The target is a DUF5071 domain-containing protein from Eubacteriales, or possibly one domain of it. Its binding site spans helices and loops, mixing acidic side chains with aliphatic and aromatic ones.

Target sequence: MEGSKMNNMQNIYEMLDWKNPSEIQVEGMRLAKEISDLSLLILPPAAPSVWECCAQILCEKTDLVLEPYLDRLLEWLQDLNWPGALLILDRLKIFSGKKLKTPFINCFTYASNLNNEEGLMWLDYLSELLDNEQLKAELSREIIEKLQDHYKNWGFWYDE

The starting design, an 84-residue minibinder: GGENLMKKVVRKFLVKLRGVARERYELVELAEAIDKEKNKKKKKELFNELVKGFNELKEEVDEEDKEDIEEQIEKMKKVYKKLL

The two are predicted to dock like this:
Amino acid sequence: MEGSKMNNMQNIYEMLDWKNPSEIQVEGMRLAKEISDLSLLILPPAAPSVWECCAQILCEKTDLVLEPYLDRLLEWLQDLNWPGALLILDRLKIFSGKKLKTPFINCFTYASNLNNEEGLMWLDYLSELLDNEQLKAELSREIIEKLQDHYKNWGFWYDE
Amino acid sequence: GGENLMKKVVRKFLVKLRGVARERYELVELAEAIDKEKNKKKKKELFNELVKGFNELKEEVDEEDKEDIEEQIEKMKKVYKKLL
Repeated sequence: MEGSKMNNMQNIYEMLDWKNPSEIQVEGMRLAKEISDLSLLILPPAAPSVWECCAQILCEKTDLVLEPYLDRLLEWLQDLNWPGALLILDRLKIFSGKKLKTPFINCFTYASNLNNEEGLMWLDYLSELLDNEQLKAELSREIIEKLQDHYKNWGFWYDE
Repeated sequence: GGENLMKKVVRKFLVKLRGVARERYELVELAEAIDKEKNKKKKKELFNELVKGFNELKEEVDEEDKEDIEEQIEKMKKVYKKLL
């Protein structure tokens, strides 16, 4: 990343901070909507307080534009309390099931193999994508049953 | 098994309050700080701040959710005692 590009992005990120007046956030979002490299808007290294505005911009993009980034959007669901995570979740609930299928299965498999509390939480949040009927139609019975178990037993992985 | 007890209790509750994204993140970070803090005086200051944050959240939610927040505060007090 060239220094000039990072300086421009840093200025935009500073405007997107949710602590700014609304008018500054709106101008920052106007500038950020012109960014073609959407990786700059996904969990950017700026303070997490800019992630909500980034998620809003991403949610306006089409399935075609977002498709190459689905792996990273699914990583945003690791904690639904992260700024922007619920916006991304809702966006993925209406995503093309055929396009979401492979990234979703990869994410599900990865989270399943973590064998720790963070992986179990991530699976709980991924199970909310069962609300996406198009995705559900693409998944095997085995995966659906595991997700339904997480949906029913949400949060029970933690004793005491 | 006992790590991040406050963070988990706070994250689990807050994910159900879908309309308050900004405050959710800040409260979760505060809960994590409480879990990690070794100094009992600083831990109490952080916990008081967490309770204050939940009381502020109570003013922003629908009446039906206020009782749930009060119950959550009591759960956090019990977890806090375990962390001492």

Nothing here is measured in a laboratory; all structures and effects on binding are computed predictions.

At the start, the binder's first helix sets K8 and R11 against acidic target residues, K12 against target G155, and V15 against a hydrophobic patch. Binder R18 reaches the target from the following loop. On the second helix, R22 meets target W18, Y25 rests on target P48, W82 and P83, and R24 and V28 contact target N81. Each round makes a mutation in the best binder so far, called the reference.

Q: May I ask whether V15F is bad news for predicted binding?

A: Yes, the prediction is very bad news. In the reference, V15 nestles against target L80, Y125 and W154, and its backbone hydrogen-bonds to target N81. With phenylalanine, the binder cannot be placed reliably. The ring may be too bulky for this patch.

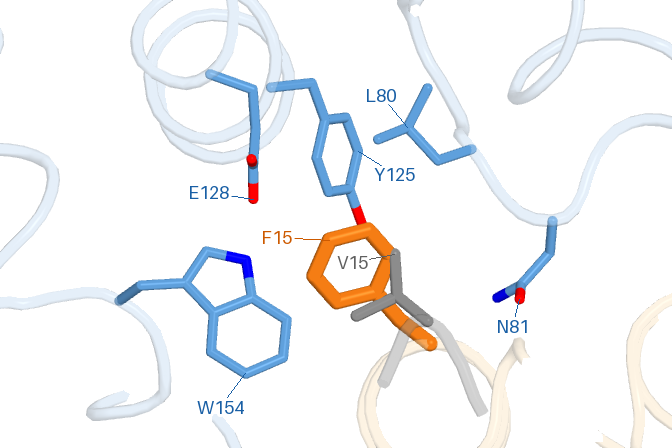
V15F near target L80, N81, Y125 and W154, with the old side chain gray, the new one orange and target residues blue. Throughout, dashed lines are the polar contacts of just the one model drawn; the discussion ignores those that don't recur across predictions.

Q: Is the V15L variant predicted to bind less well than the reference?

A: Yes, much weaker binding is predicted. Leucine keeps valine's hydrophobic character and adds just one carbon, yet no trustworthy complex emerges. Together with phenylalanine, this suggests limited room beside target L80, Y125 and W154.

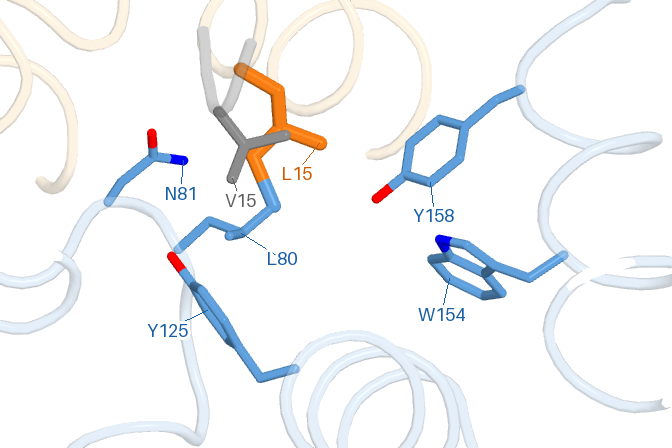
V15L beside target L80, N81, Y125, W154 and Y158.

Q: Would L14I strengthen the binder's modelled grip?

A: No, predicted binding stays roughly where it was, and the reference stands. On the first helix, L14 only grazes target N81, whereas isoleucine settles against it and the binder shifts. Binder R18 gains a salt bridge to target D90, A21 meets target E52, and R22 hydrogen-bonds to the backbone of target W18. Meanwhile, K8 and R11 lose their packing against target E117 and D79 respectively, and R11 loses its backbone hydrogen bond to target N81. The gains and losses appear to cancel.

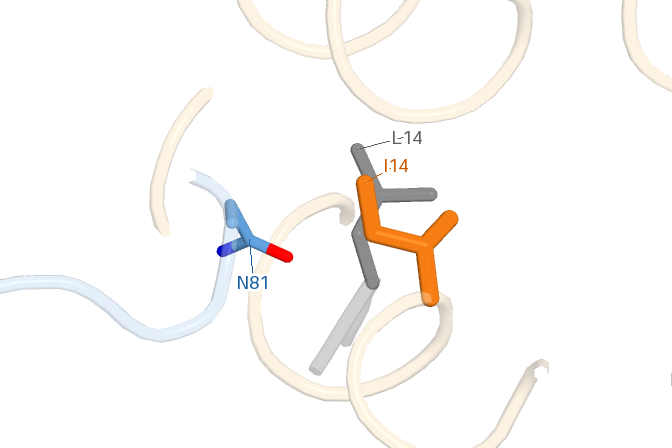
L14I next to target N81.

Q: Would the R24V variant be preferred over the reference for engaging the target?

A: No, the reference is predicted to bind far better. R24, on the second helix, hydrogen-bonds to target N81. Valine's short, nonpolar side chain cannot do that, which may be why the variant finds no convincing placement.

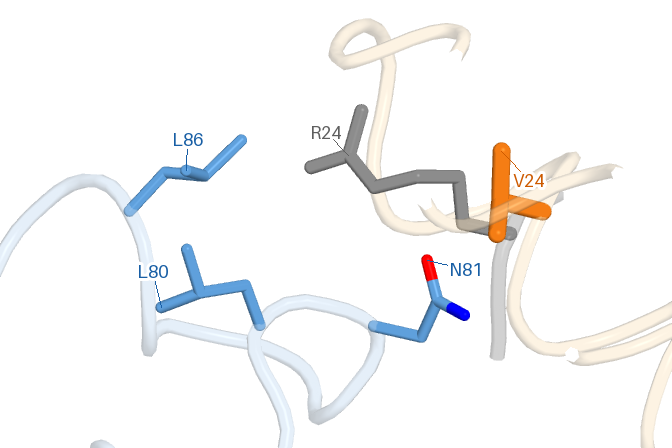
R24V with target L80, N81 and L86.

Q: True or false: with Q72H, the binder is no longer expected to bind as well as the reference.

A: False; it is expected to bind about as well. Neither side chain keeps a lasting contact with the target from this fourth-helix position. The backbone hydrogen bond from V15 to target N81 disappears at no evident cost, and the mutation is not kept.

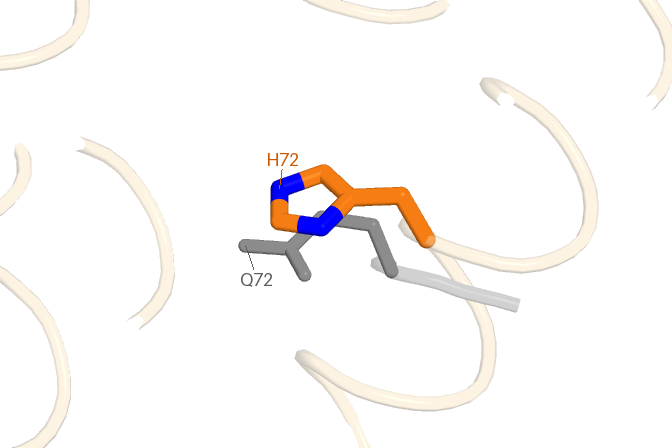
Q72H, with no target residue near enough to draw.

Q: Claim: the L5W variant is a better predicted binder than the reference. Agree or disagree?

A: Disagree; it is predicted to bind worse. L5, early in the first helix, has no persistent target contact, and the tryptophan variant's placement is uncertain. The contacts do not explain this loss.

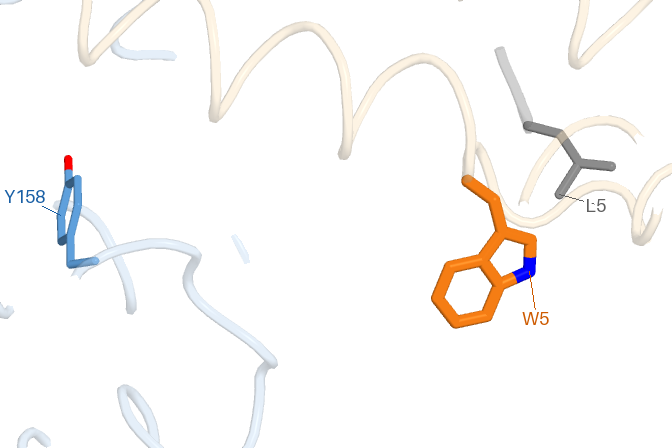
L5W near target Y158.

Q: If you don't mind my asking, is R18V bad news for modelled binding?

A: Yes, it is predicted to be bad news. From the binder's loop, R18 lies against target L86 and forms a salt bridge with target E128. Valine lacks arginine's reach and charge, a plausible reason why no dependable complex appears.

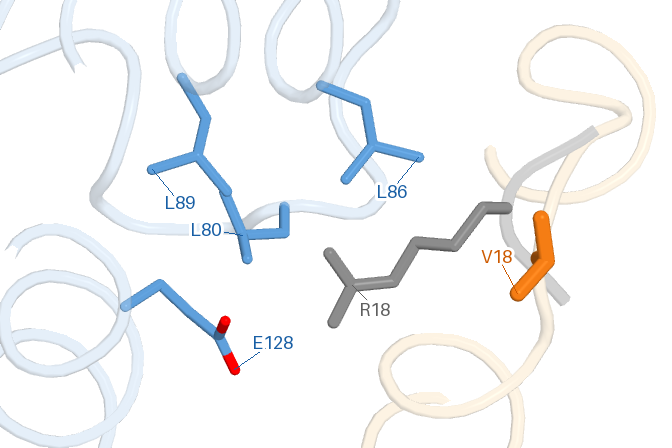
R18V among target L80, L86, L89 and E128.

Q: Would one anticipate the R18D variant to fall short of the reference in predicted binding?

A: Yes, far weaker binding is predicted, with no reliable bound arrangement. Aspartate gives up the same salt bridge as valine and also brings a negative charge toward target E128. Repulsion could account for the larger penalty.

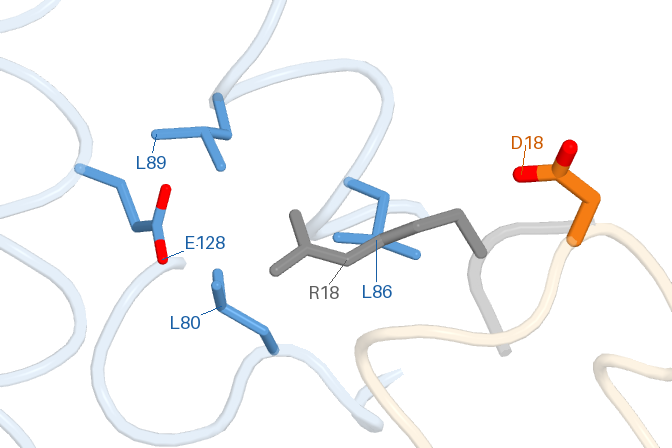
R18D among target L80, L86, L89 and E128.

Q: Would K8D tighten the computed grip on the target?

A: No, it greatly weakens the computed grip. K8, on the first helix, lies along target E117 and pairs with its charge. The variant has no credible placement, probably because aspartate turns that attraction into repulsion.

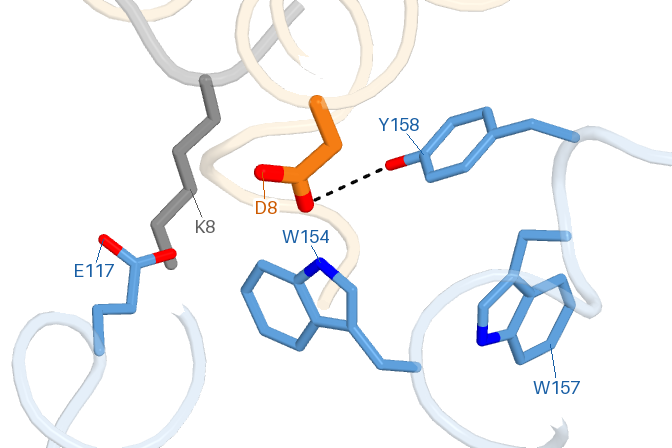
K8D with target E117, W154, W157 and Y158.

Q: Would V15P be preferred over the reference for engaging the target?

A: Yes, it is predicted to bind far better and becomes the reference. Proline sits against target L80 and N81, giving up valine's contacts with target Y125 and W154 and its backbone hydrogen bond to N81. Binder R18 also switches its salt bridge from target E128 to D90.

Proline often disrupts helices, but here it lies near the end of one. Unlike phenylalanine and leucine, it is compact, and its constrained backbone may help position the following loop.

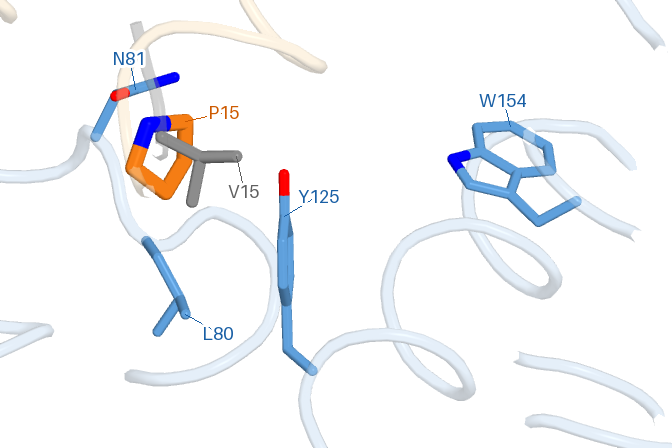
V15P beside target L80, N81, Y125 and W154.

Q: True or false: with R11N, predicted binding falls below that of the reference.

A: False; predicted binding is about equal, so R11 stays. In the reference, this first-helix arginine forms salt bridges with target D79 and E118, leans on target M121, and makes backbone hydrogen bonds to target N81 and Y125. Asparagine instead hydrogen-bonds to target D79, N81 and Y125, keeping the backbone bond to N81, while binder L5 gains contact with target W157. These interactions seem to compensate for the lost charge.

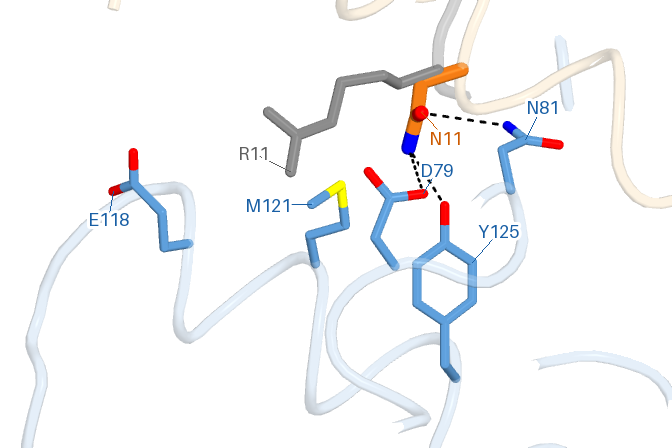
R11N with target D79, N81, E118, M121 and Y125.

Q: Claim: adding L14I to the present reference makes a better predicted binder. Agree or disagree?

A: Disagree; it is predicted to bind far worse. Leucine brushes target N81, and isoleucine only skims target L80, N81 and L86. Binder K8 loses its packing against target E117, while target N81 loses the backbone hydrogen bond from R11 and its contact with P15. Isoleucine branches close to the backbone, which may be harder to accommodate beside proline. A mutation that is neutral in one design can be costly in another.

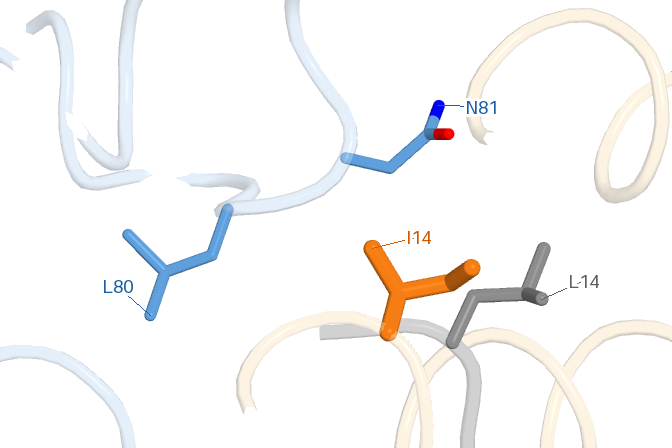
L14I next to target L80 and N81.

Q: May I ask whether R18V is bad news for predicted binding with P15 in place?

A: Yes, weaker binding is predicted. Binder R18 now touches target L86 and pairs with target D90, though it lies near the positive target K93. Valine holds no stable contact at all. Arginine's packing and salt bridge apparently outweigh any repulsion from that lysine.

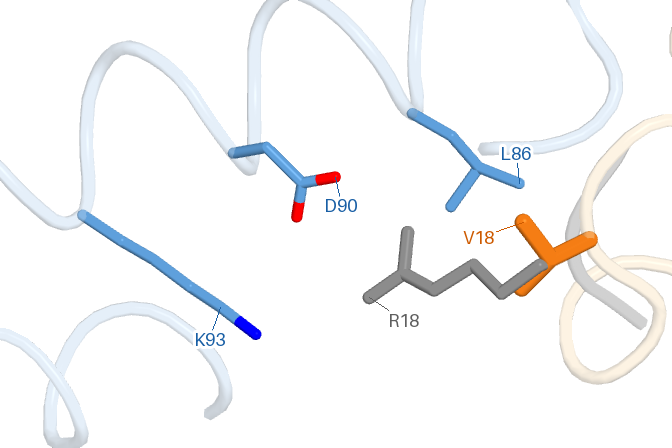
R18V near target L86, D90 and K93.

Q: Is the D68E variant expected to bind less well than the reference?

A: No, comparable binding is expected, and the reference is unchanged. This fourth-helix mutation lengthens the side chain while preserving its charge, and neither version consistently reaches the target.

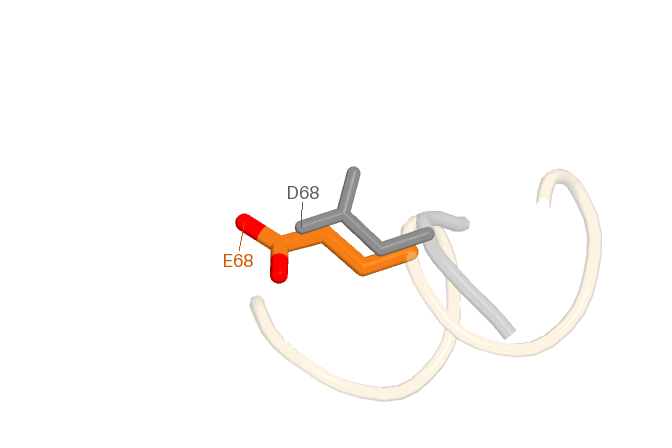
D68E, with no target residue near enough to draw.

Q: Would R11Q strengthen the binder's predicted grip?

A: Yes, it strengthens predicted binding and is carried forward. Glutamine hydrogen-bonds to target D79 and retains the backbone bond to target N81. It gives up arginine's salt bridges to target D79 and E118, along with the contacts to target M121 and Y125. Since asparagine only matches arginine, removing the charge is unlikely to be the whole reason. Glutamine's intermediate length may place its amide more comfortably, though the contacts alone do not settle this.

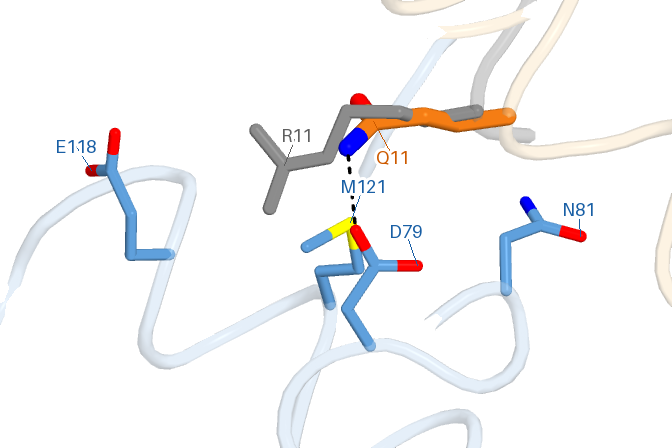
R11Q with target D79, N81, E118 and M121.

The best design overall carries V15P and R11Q. It is predicted to bind far better than the start, and its interface is modelled with confidence.

Final sequence: GGENLMKKVVQKFLPKLRGVARERYELVELAEAIDKEKNKKKKKELFNELVKGFNELKEEVDEEDKEDIEEQIEKMKKVYKKLL

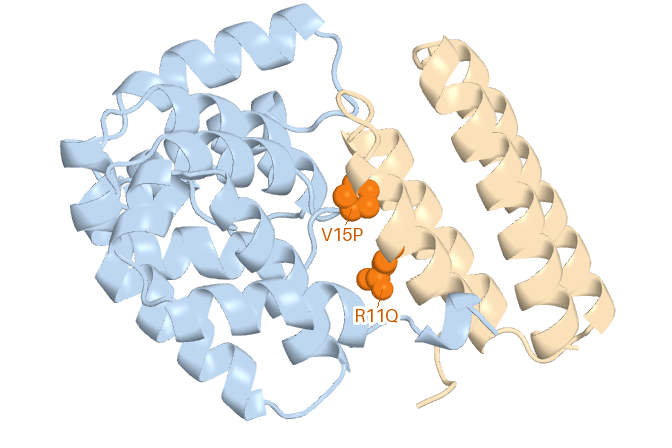
The final complex, with the target pale blue, the binder pale orange and the V15P and R11Q side chains as orange spheres.

The predictions favor a binder gathered around target N81, which is contacted by binder Q11, P15, R24 and V28. Position 15 does best with compact proline against target L80 and N81, and position 11 with glutamine's neutral amide at target D79. Long, positive side chains are favored at binder positions 8 and 18, facing target E117 and D90, as is a long hydrogen-bond donor at position 24.

Around this center, binder L5 rests on target W157, K12 on target W154 and Y158, and K75 on target Y158. Binder A21 meets target E52, R22 and Y25 meet target W18, and Y25 also covers target P48 and P83. Of these surrounding positions only 5 is tested, so the preferences of the others remain open.

The predictions argue against enlarging binder position 15 to leucine or phenylalanine, putting aspartate at 8 or 18, shortening 18 or 24 to valine, placing tryptophan at 5, or pairing isoleucine at 14 with proline at 15. The mutations tried at 68 and 72, which lack lasting target contacts, offer no predicted gain.